Fitting a minibinder to the active site of a bacterial peroxiredoxin

How do you grip a site that is polar in one place and greasy right next door? On this bacterial thioredoxin-dependent peroxiredoxin, an enzyme that reduces peroxides, a binder faced a cysteine surrounded by hydrogen-bond donors, several positive charges, and a nearby patch of methionine and tyrosines. Our candidate was an 88-residue minibinder.

Target sequence: MAAAKLPAFNLKNQDGETVKHTSLRGSSWLLFAFPKAATSGCSVQAKGMKDEARAFAARGVKVLGLSPDAPATLARWKAKEGFPFDFLSDPEHALLEALGAWGEKSMYGKKYMGVIRSHWLIDAEGRIVDAHVKVSPAESVERARAAITARKAGKD

Starting binder: GFEYEYNYSKEFIEKAFDKIVKEFKEKYPELDENSPRFKDMLYDFLDDVDEAAEVFDELGISIKNVLIEEVKNKVLEEYGIDEKYEVN

This is the structural model for those sequences.
């Protein structure tokens, strides 16, 4: 059985630049999904990925954030926090849906659709080689580090 | 901002705080405050409050986005967490 592929997408990054799924080919990526820029858990997750970014890069893994936030919102957050990686804006949640990271949630007994915090490790051929859908913020960072470390340990 | 101060009472903020804490306790009734995952789960939950507040505001259901950071900081303080959100 073939490994699942990263779904096709054509989205803007925080700078308003178009990014396609094919643009990721040739590098490994840690893609992480979160509900809303500059919130508490999203900051824990993203700052944790920032702290790991150099170690990930040493293992050939780049980082990419994903949320429904508008590009300008993501740009302000990136600049404020000094994140060394880009963010994809998915305001129609199509990529989030295709990855299983958009679903029914509840608050005060009322239902709404929202982001399921997740991350994926994607290889240079665009295959999803590790996936954690529904993780807490610090858990996401811990599991991403473990997955990336395990792959490097099995090579060279 | 300035309009935020004039339009919202301490009573409104306290009611929002009470609803959020009640919801958190209902979603995680067995989560121990001393658990190594407690803070992580609370932050995750507060993100859901933020997300829901925006959706519910569009549907005419109350909790204004403008107050959410102040209320979240009050919740963090209740559980002895020193980190604060900056109001922006």
């Amino acid at each position: 059985m073939a490994a699942a592929k990263l779904p096709a997408f054509n989205l803007k990054n925080q700078d308003g630049e178009t990014v396609k799924h094919t643009s990721l080919r040739g590098s490994s990526w840690l893609l992480f999904a979160f509900p809303k820029a500059a919130t508490s858990g999203c900051s824990v997750q993203a700052k944790g990925m920032k702290d790991e970014a150099r170690a990930f890069a040493a293992r050939g893994v780049k980082v990419l954030g994903l949320s429904p936030d508008a590009p300008a919102t993501l740009a302000r957050w990136k600049a404020k926090e000094g994140f060394p990686f880009d963010f994809l804006s998915d305001p129609e949640h199509a990529l989030l849906e295709a990855l299983g990271a958009w679903g029914e949630k509840s608050m005060y007994g009322k239902k709404y659709m929202g982001v399921i915090r997740s991350h994926w490790l994607i290889d240079a051929e665009g295959r999803i080689v590790d996936a954690h859908v529904k993780v807490s913020p610090a858990e996401s960072v811990e599991r991403a580090r473990a997955a990336i470390t395990a792959r490097k340990a099995g090579k060279d | 901002g300035f309009e935020y101060e004039y339009n919202y009472s301490k009573e409104f903020i306290e009611k929002a705080f009470d609803k959020i804490v009640k919801e958190f306790k209902e979603k995680y009734p067995e989560l121990d405050e001393n658990s190594p995952r407690f803070k992580d789960m609370l932050y995750d939950f507060l993100d859901d409050v933020d997300e829901a507040a925006e959706v519910f505001d569009e549907l005419g259901i109350s909790i204004k986005n403008v107050l959410i950071e102040e209320v979240k900081n009050k919740v963090l303080e209740e559980y002895g967490i020193d980190e604060k959100y900056e109001v922006n």

All structures and changes in binding here came from computation, with nothing measured at the bench.

In the starting model, the binder's second helix lay across the site, with D47 beside the target's C42. Its first helix reached the target's S106 to Y108, and its tail met the target's T39, S40 and K80. Each variant was compared with the parent sequence, meaning the best design up to that point.

(1) D40->N + E54->K + Y85->F was predicted to bind far more weakly. In the parent sequence, D40 hydrogen-bonded to the target's S136 and the backbone of A138 and E139, E54 paired with the target's K36, and Y85 hydrogen-bonded to the target's S40. The variant could not be placed reliably, so its contacts were unknown. Removing a charge, reversing another and deleting a hydroxyl may have undermined all three attachments.

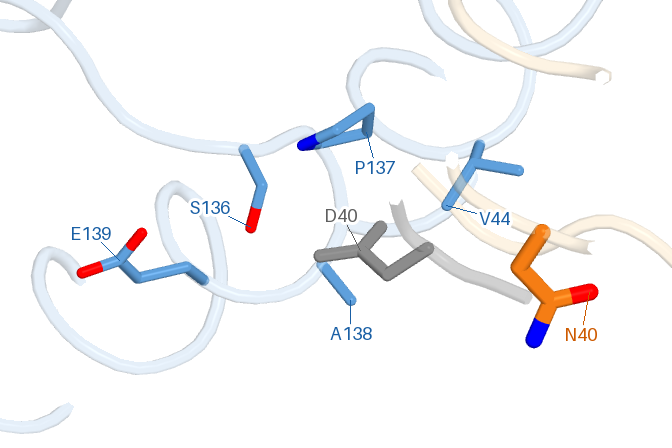
D40->N near the target's S136 to E139, with the variant laid onto the parent's pose and the old side chain gray, the new one orange and target residues blue. Here and below, any dashes link polar atoms that lie close in one sampled model; some don't hold up in repeat predictions, and the text doesn't count them.

(2) For E51->Y + A52->L + F56->Y, the prediction was weaker binding. E51 had made a salt bridge to the target's K105 and hydrogen bonds to Y112 and the V115 backbone; tyrosine merely rested against Y112. Binder positions 52 and 56 both left the target's Y112 and met Y108. The added bulk apparently did not repay the lost polar network.

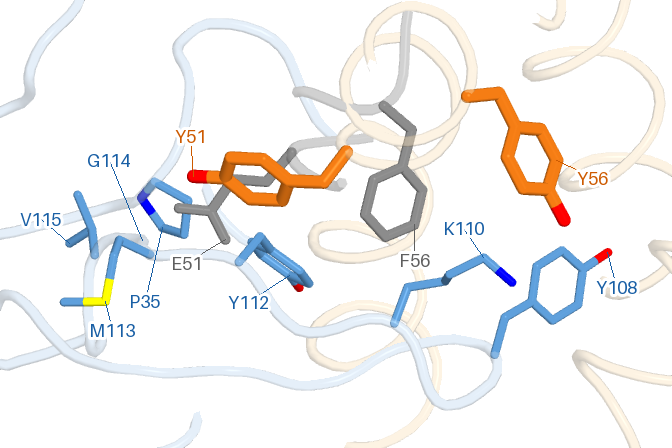
E51->Y and F56->Y with the target's Y108, K110, Y112 and V115.

(3) K19->R + Y43->L + F56->N was predicted to bind more tightly and became the parent sequence. In the first helix, R19 kept lysine's contact with the target's Y108 and added a hydrogen bond involving the backbone. In the second, L43 touched the target's G41 as well as S40 and V44, while the binder's D47 gained packing against the target's T39 and C42. Perhaps the smaller leucine let the helix settle closer. N56 gave up nearly all of phenylalanine's packing, so that ring seemed dispensable here.

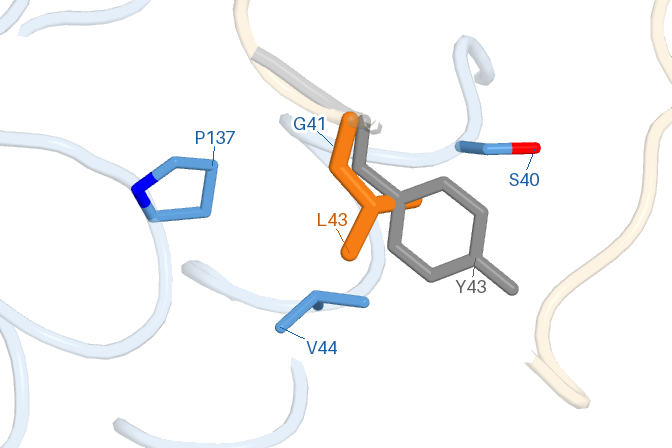
Y43->L beside the target's S40, G41 and V44.

(4) Weaker binding was predicted for Y4->F + D50->A + D57->E. Binder positions 4 and 57 had no lasting contact with the target before or after. In the second helix, D50 had leaned on the target's T39, which alanine only grazed, and D47 lost its packing on the target's C42. Shortening that side chain may have loosened the fit, though the remote replacements could also have mattered.

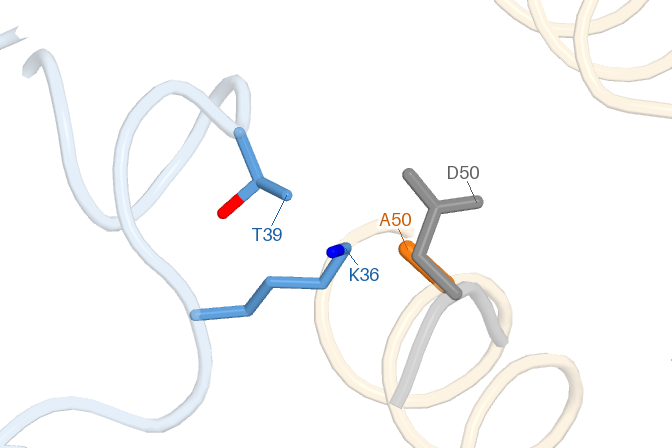
D50->A near the target's K36 and T39.

(5) D40->Y + D48->Y + V55->E was expected to bind much more weakly, and no dependable arrangement of the complex emerged. All three sat in the second helix. D40 had held the target's S136 to E139, D48 had paired with its K105, and V55 had covered its Y112. Large rings in place of small acids, and a charge against an aromatic surface, were plausible mismatches.

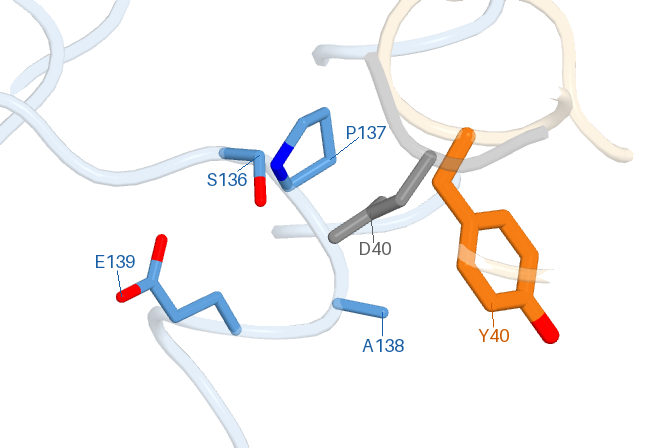
D40->Y near the target's S136 to E139, with the variant laid onto the parent's pose.

(6) With R19->I + D40->I + V66->I, predicted binding was again far weaker. I40 still touched the target's P137 and A138 but made none of aspartate's hydrogen bonds. A target helix begins there, and exposed backbone NH groups at a helix start suit a carboxylate, which a hydrocarbon cannot imitate. Binder positions 19 and 66 also both let go of the target's Y108.

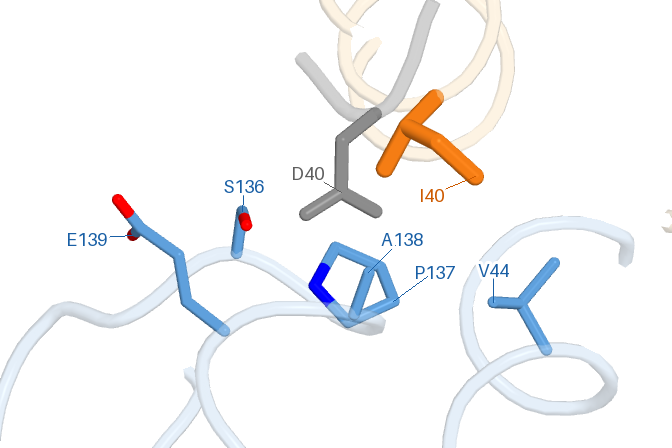
D40->I beside the target's S136, P137, A138 and E139.

(7) V55->I + L59->F + E86->R was predicted to bind more weakly. I55 stayed on the target's Y112, and F59, in the third helix, extended leucine's contact with the target's K110 to M107 and Y112. In the tail, however, R86 lost glutamate's salt bridge to the target's K80. Broader packing did not make up for the other changes, of which the charge reversal was a likely liability.

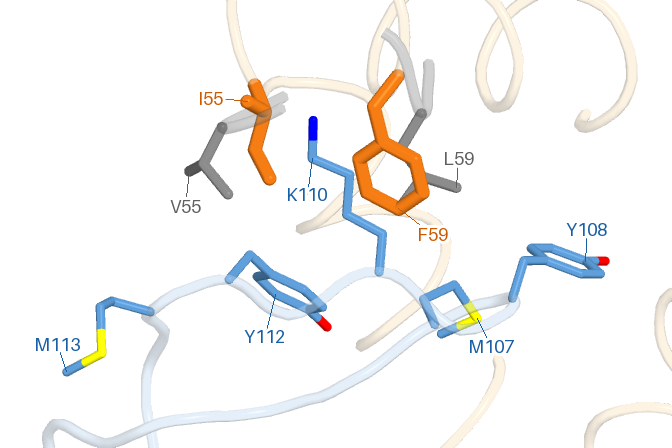
L59->F and V55->I against the target's M107, K110 and Y112.

(8) Tighter binding was predicted for N7->G + D44->S + G60->A, which took over as the parent sequence. Only position 44 touched the target: serine exchanged aspartate's salt bridge to the target's R117 for a hydrogen bond and stayed against P137. The binder's D50 also reached the target's K36, and Y85 gained a hydrogen bond to the backbone of the target's S40. Serine may have eased charge crowding near the binder's D47, and alanine may have steadied the third helix, but neither was tested alone.

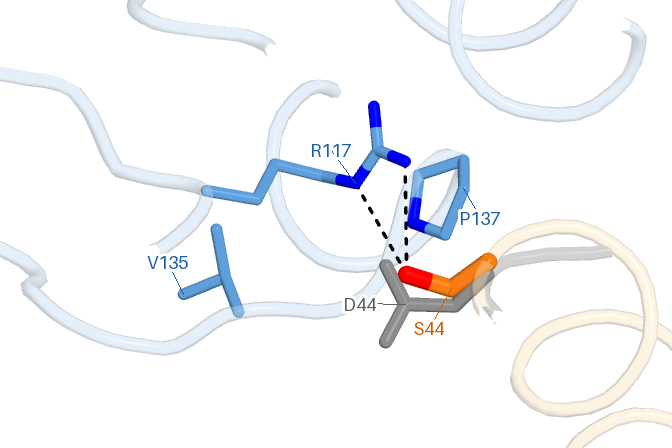
D44->S with the target's R117, V135 and P137.

(9) E54->R + L76->F + E86->D was predicted to bind much more weakly. At position 54, a salt bridge to the target's K36 became a close encounter between positive charges. D86 kept its charge but lost the target's K80, perhaps for lack of reach. Position 76, in the fourth helix, only brushed the target's S40 with either side chain, so the two lost ion pairs offered the readiest explanation.

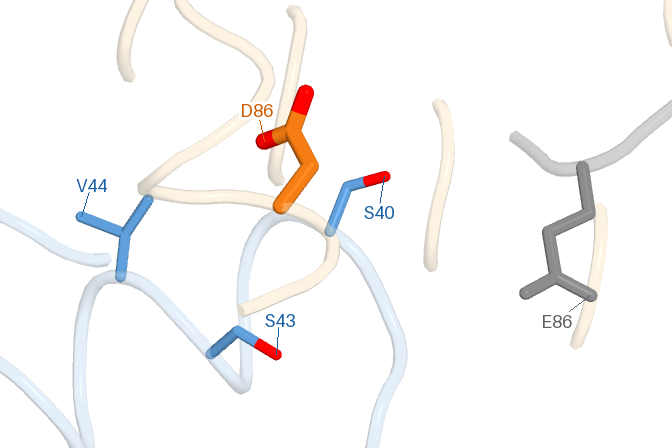
E86->D near the target's S40, S43 and V44, with the old binder laid onto the new pose.

(10) S44->N + A60->G + E86->K came out weaker in predicted binding. Like serine, N44 hydrogen-bonded to the target's R117 and touched P137, while position 60 remained out of contact. K86 lost the pairing with the target's K80 and found no other partner. That loss, the bulkier residue at 44 or a more flexible third helix could each have contributed.

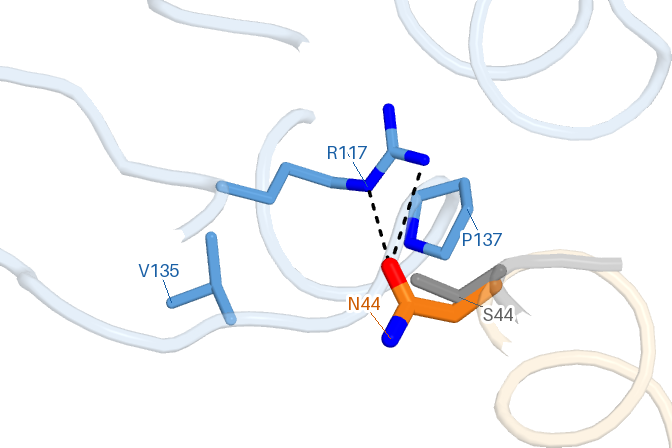
S44->N with the target's R117, V135 and P137.

(11) Far weaker binding was predicted for R37->H + D47->N + L59->Y. D47 had hydrogen-bonded to the target's T39 and the backbone of S40, G41 and C42, while forming a salt bridge with R117. Asparagine, similar in size but neutral, scarcely touched this pocket, suggesting that the charge mattered. H37 also lost arginine's bonds to the target's S136 and E139. A new hydrogen bond from Y59 to the backbone of the target's M107 did not compensate.

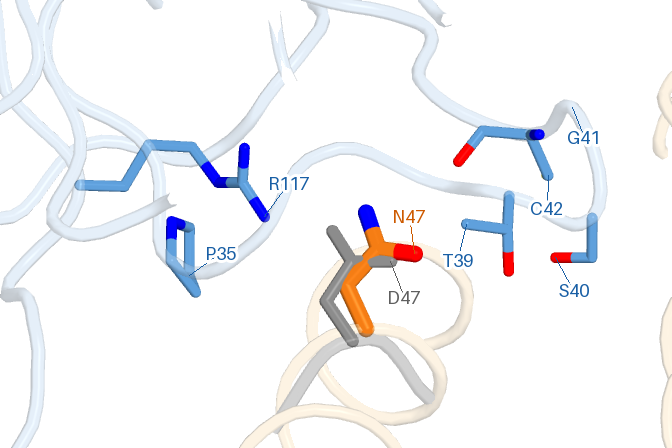
D47->N at the target's T39 to C42 and R117.

(12) R37->N + D47->N + I63->V was likewise predicted to bind far more weakly. This time N47 held a hydrogen bond to the target's R117, but the rest of aspartate's network was gone. N37 lost steady contact, whereas V63 preserved isoleucine's packing on the target's Y108. Because positions 37 and 47 again changed together, their effects could not be separated.

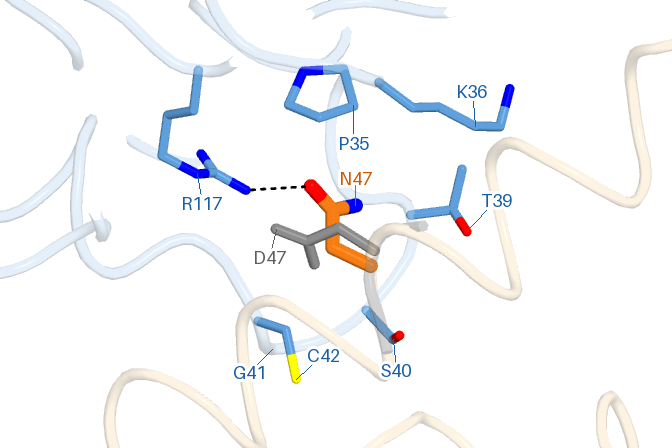
D47->N with the target's T39, S40, G41, C42 and R117.

(13) For E23->Q + L43->M + E51->D, the computed result was much weaker binding. Q23 lost glutamate's hydrogen bond to the backbone of the target's Y108, and M43 kept only the target's V44 among leucine's partners. The binder's D51 still touched the target's Y112 but lost the salt bridge to K105 and the hydrogen bonds to Y112 and V115. Length, as well as charge, appeared to count there.

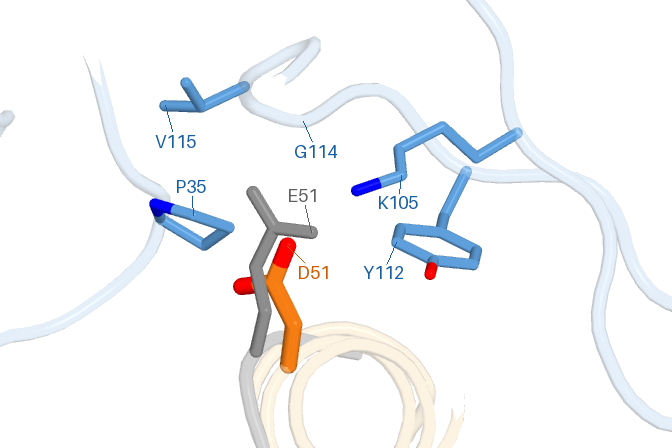
E51->D among the target's P35, K105, Y112, G114 and V115.

(14) D47->Q + L59->E + V66->L was predicted to bind far more weakly. Of aspartate's network, Q47 retained just the hydrogen bond to the target's T39, consistent with a pocket that favored a short, charged side chain. E59 lost leucine's packing on the target's M107 and K110, while L66 stayed on Y108. The binder's D50 also came away from the target's K36 and T39.

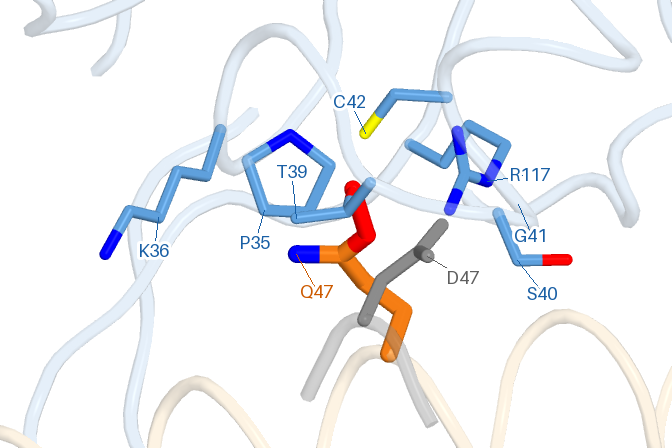
D47->Q at the target's T39 to C42 and R117.

(15) A large drop in binding strength was predicted for R37->S + L59->M + Y85->L. S37 no longer reached the target's S136 or E139. In the tail, L85 lost both tyrosine's packing on the target's T39 and S40 and its hydrogen bonds to S40. M59 kept the target's K110 and traded M107 for Y112. With D47 still present, the result suggested that contacts flanking the pocket mattered too.

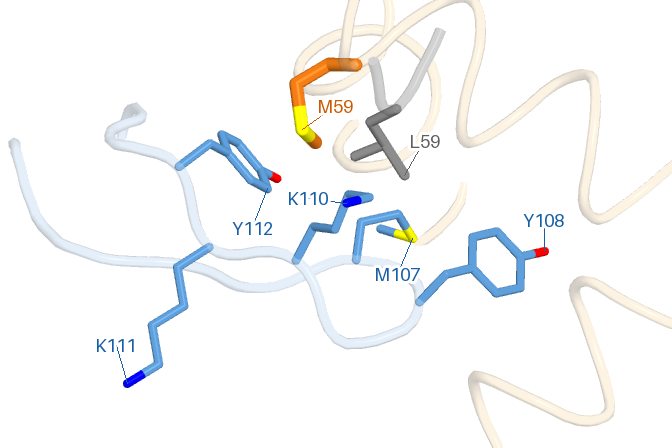
L59->M beside the target's M107, K110 and Y112.

(16) R19->E + E83->Q + E86->D was expected to bind more weakly. E19 hardly met the target's Y108, where arginine had packed and hydrogen-bonded. In the tail, Q83 lost glutamate's salt bridge to the target's K47 and moved from V44 to S40, and D86 again missed the target's K80. Both tail salt bridges were thus gone, a plausible part of the cost.

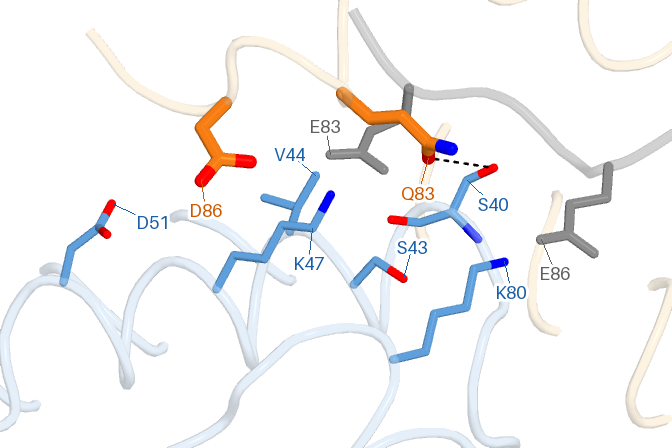
E83->Q and E86->D near the target's S40, V44, K47 and K80.

(17) E23->Y + D47->W + D50->Y was predicted to bind far more weakly, with a placement too uncertain to assign contacts. E23 had hydrogen-bonded to the backbone of the target's Y108, D47 had filled the cysteine pocket, and D50 had lain against the target's K36 and T39. Tryptophan was probably too large for that pocket, and it offered no negative charge.

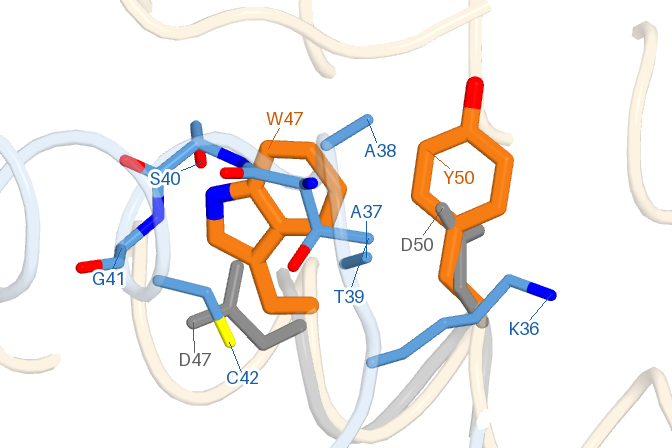
D47->W and D50->Y near the target's K36 and T39 to C42, with the variant laid onto the parent's pose.

The best design overall was variant 8, carrying N7->G + K19->R + Y43->L + D44->S + F56->N + G60->A. It was predicted to bind far more tightly than the starting binder, and its interface was modelled with confidence.

Final binder: GFEYEYGYSKEFIEKAFDRIVKEFKEKYPELDENSPRFKDMLLSFLDDVDEAAEVNDELAISIKNVLIEEVKNKVLEEYGIDEKYEVN

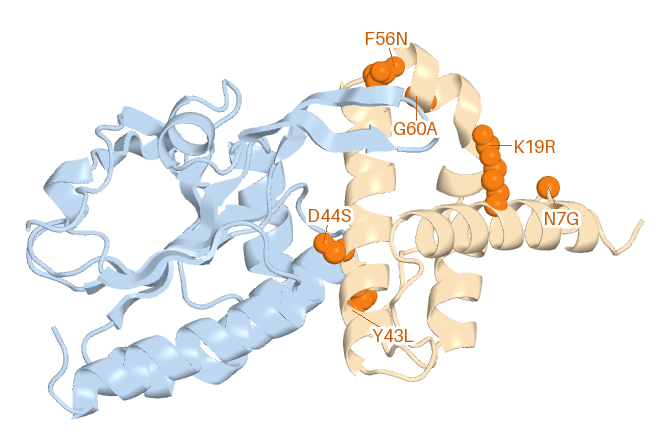
The whole final complex, with the target pale blue, the binder pale orange and the side chains that differ from the start as orange spheres.

So what did this target want? Replacements always came in groups, so the lessons for single positions remained inferences. The predictions favored carboxylates along the binder's second helix: aspartate at 47 for the target's cysteine pocket and R117, aspartate at 40 for the backbone of its A138 and E139, and the longer glutamate at 51 for its K105, Y112 and V115. Acids at binder positions 48, 54, 83 and 86 paired with target lysines, while the binder's R37 and Y85 secured the flanks.

Near the pocket, the predictions favored modest side chains, leucine at 43 and serine at 44. The target's M107, Y108 and Y112 were covered by the binder's R19 and E23 and by nonpolar residues at 45, 49, 52, 55, 59, 63 and 66. The changes to avoid, by these predictions, were neutralizing the acids at 40, 47 and 51, shortening the glutamates at 51 and 86, facing target lysines with positive charges, and trading a hydrogen-bond network for aromatic bulk.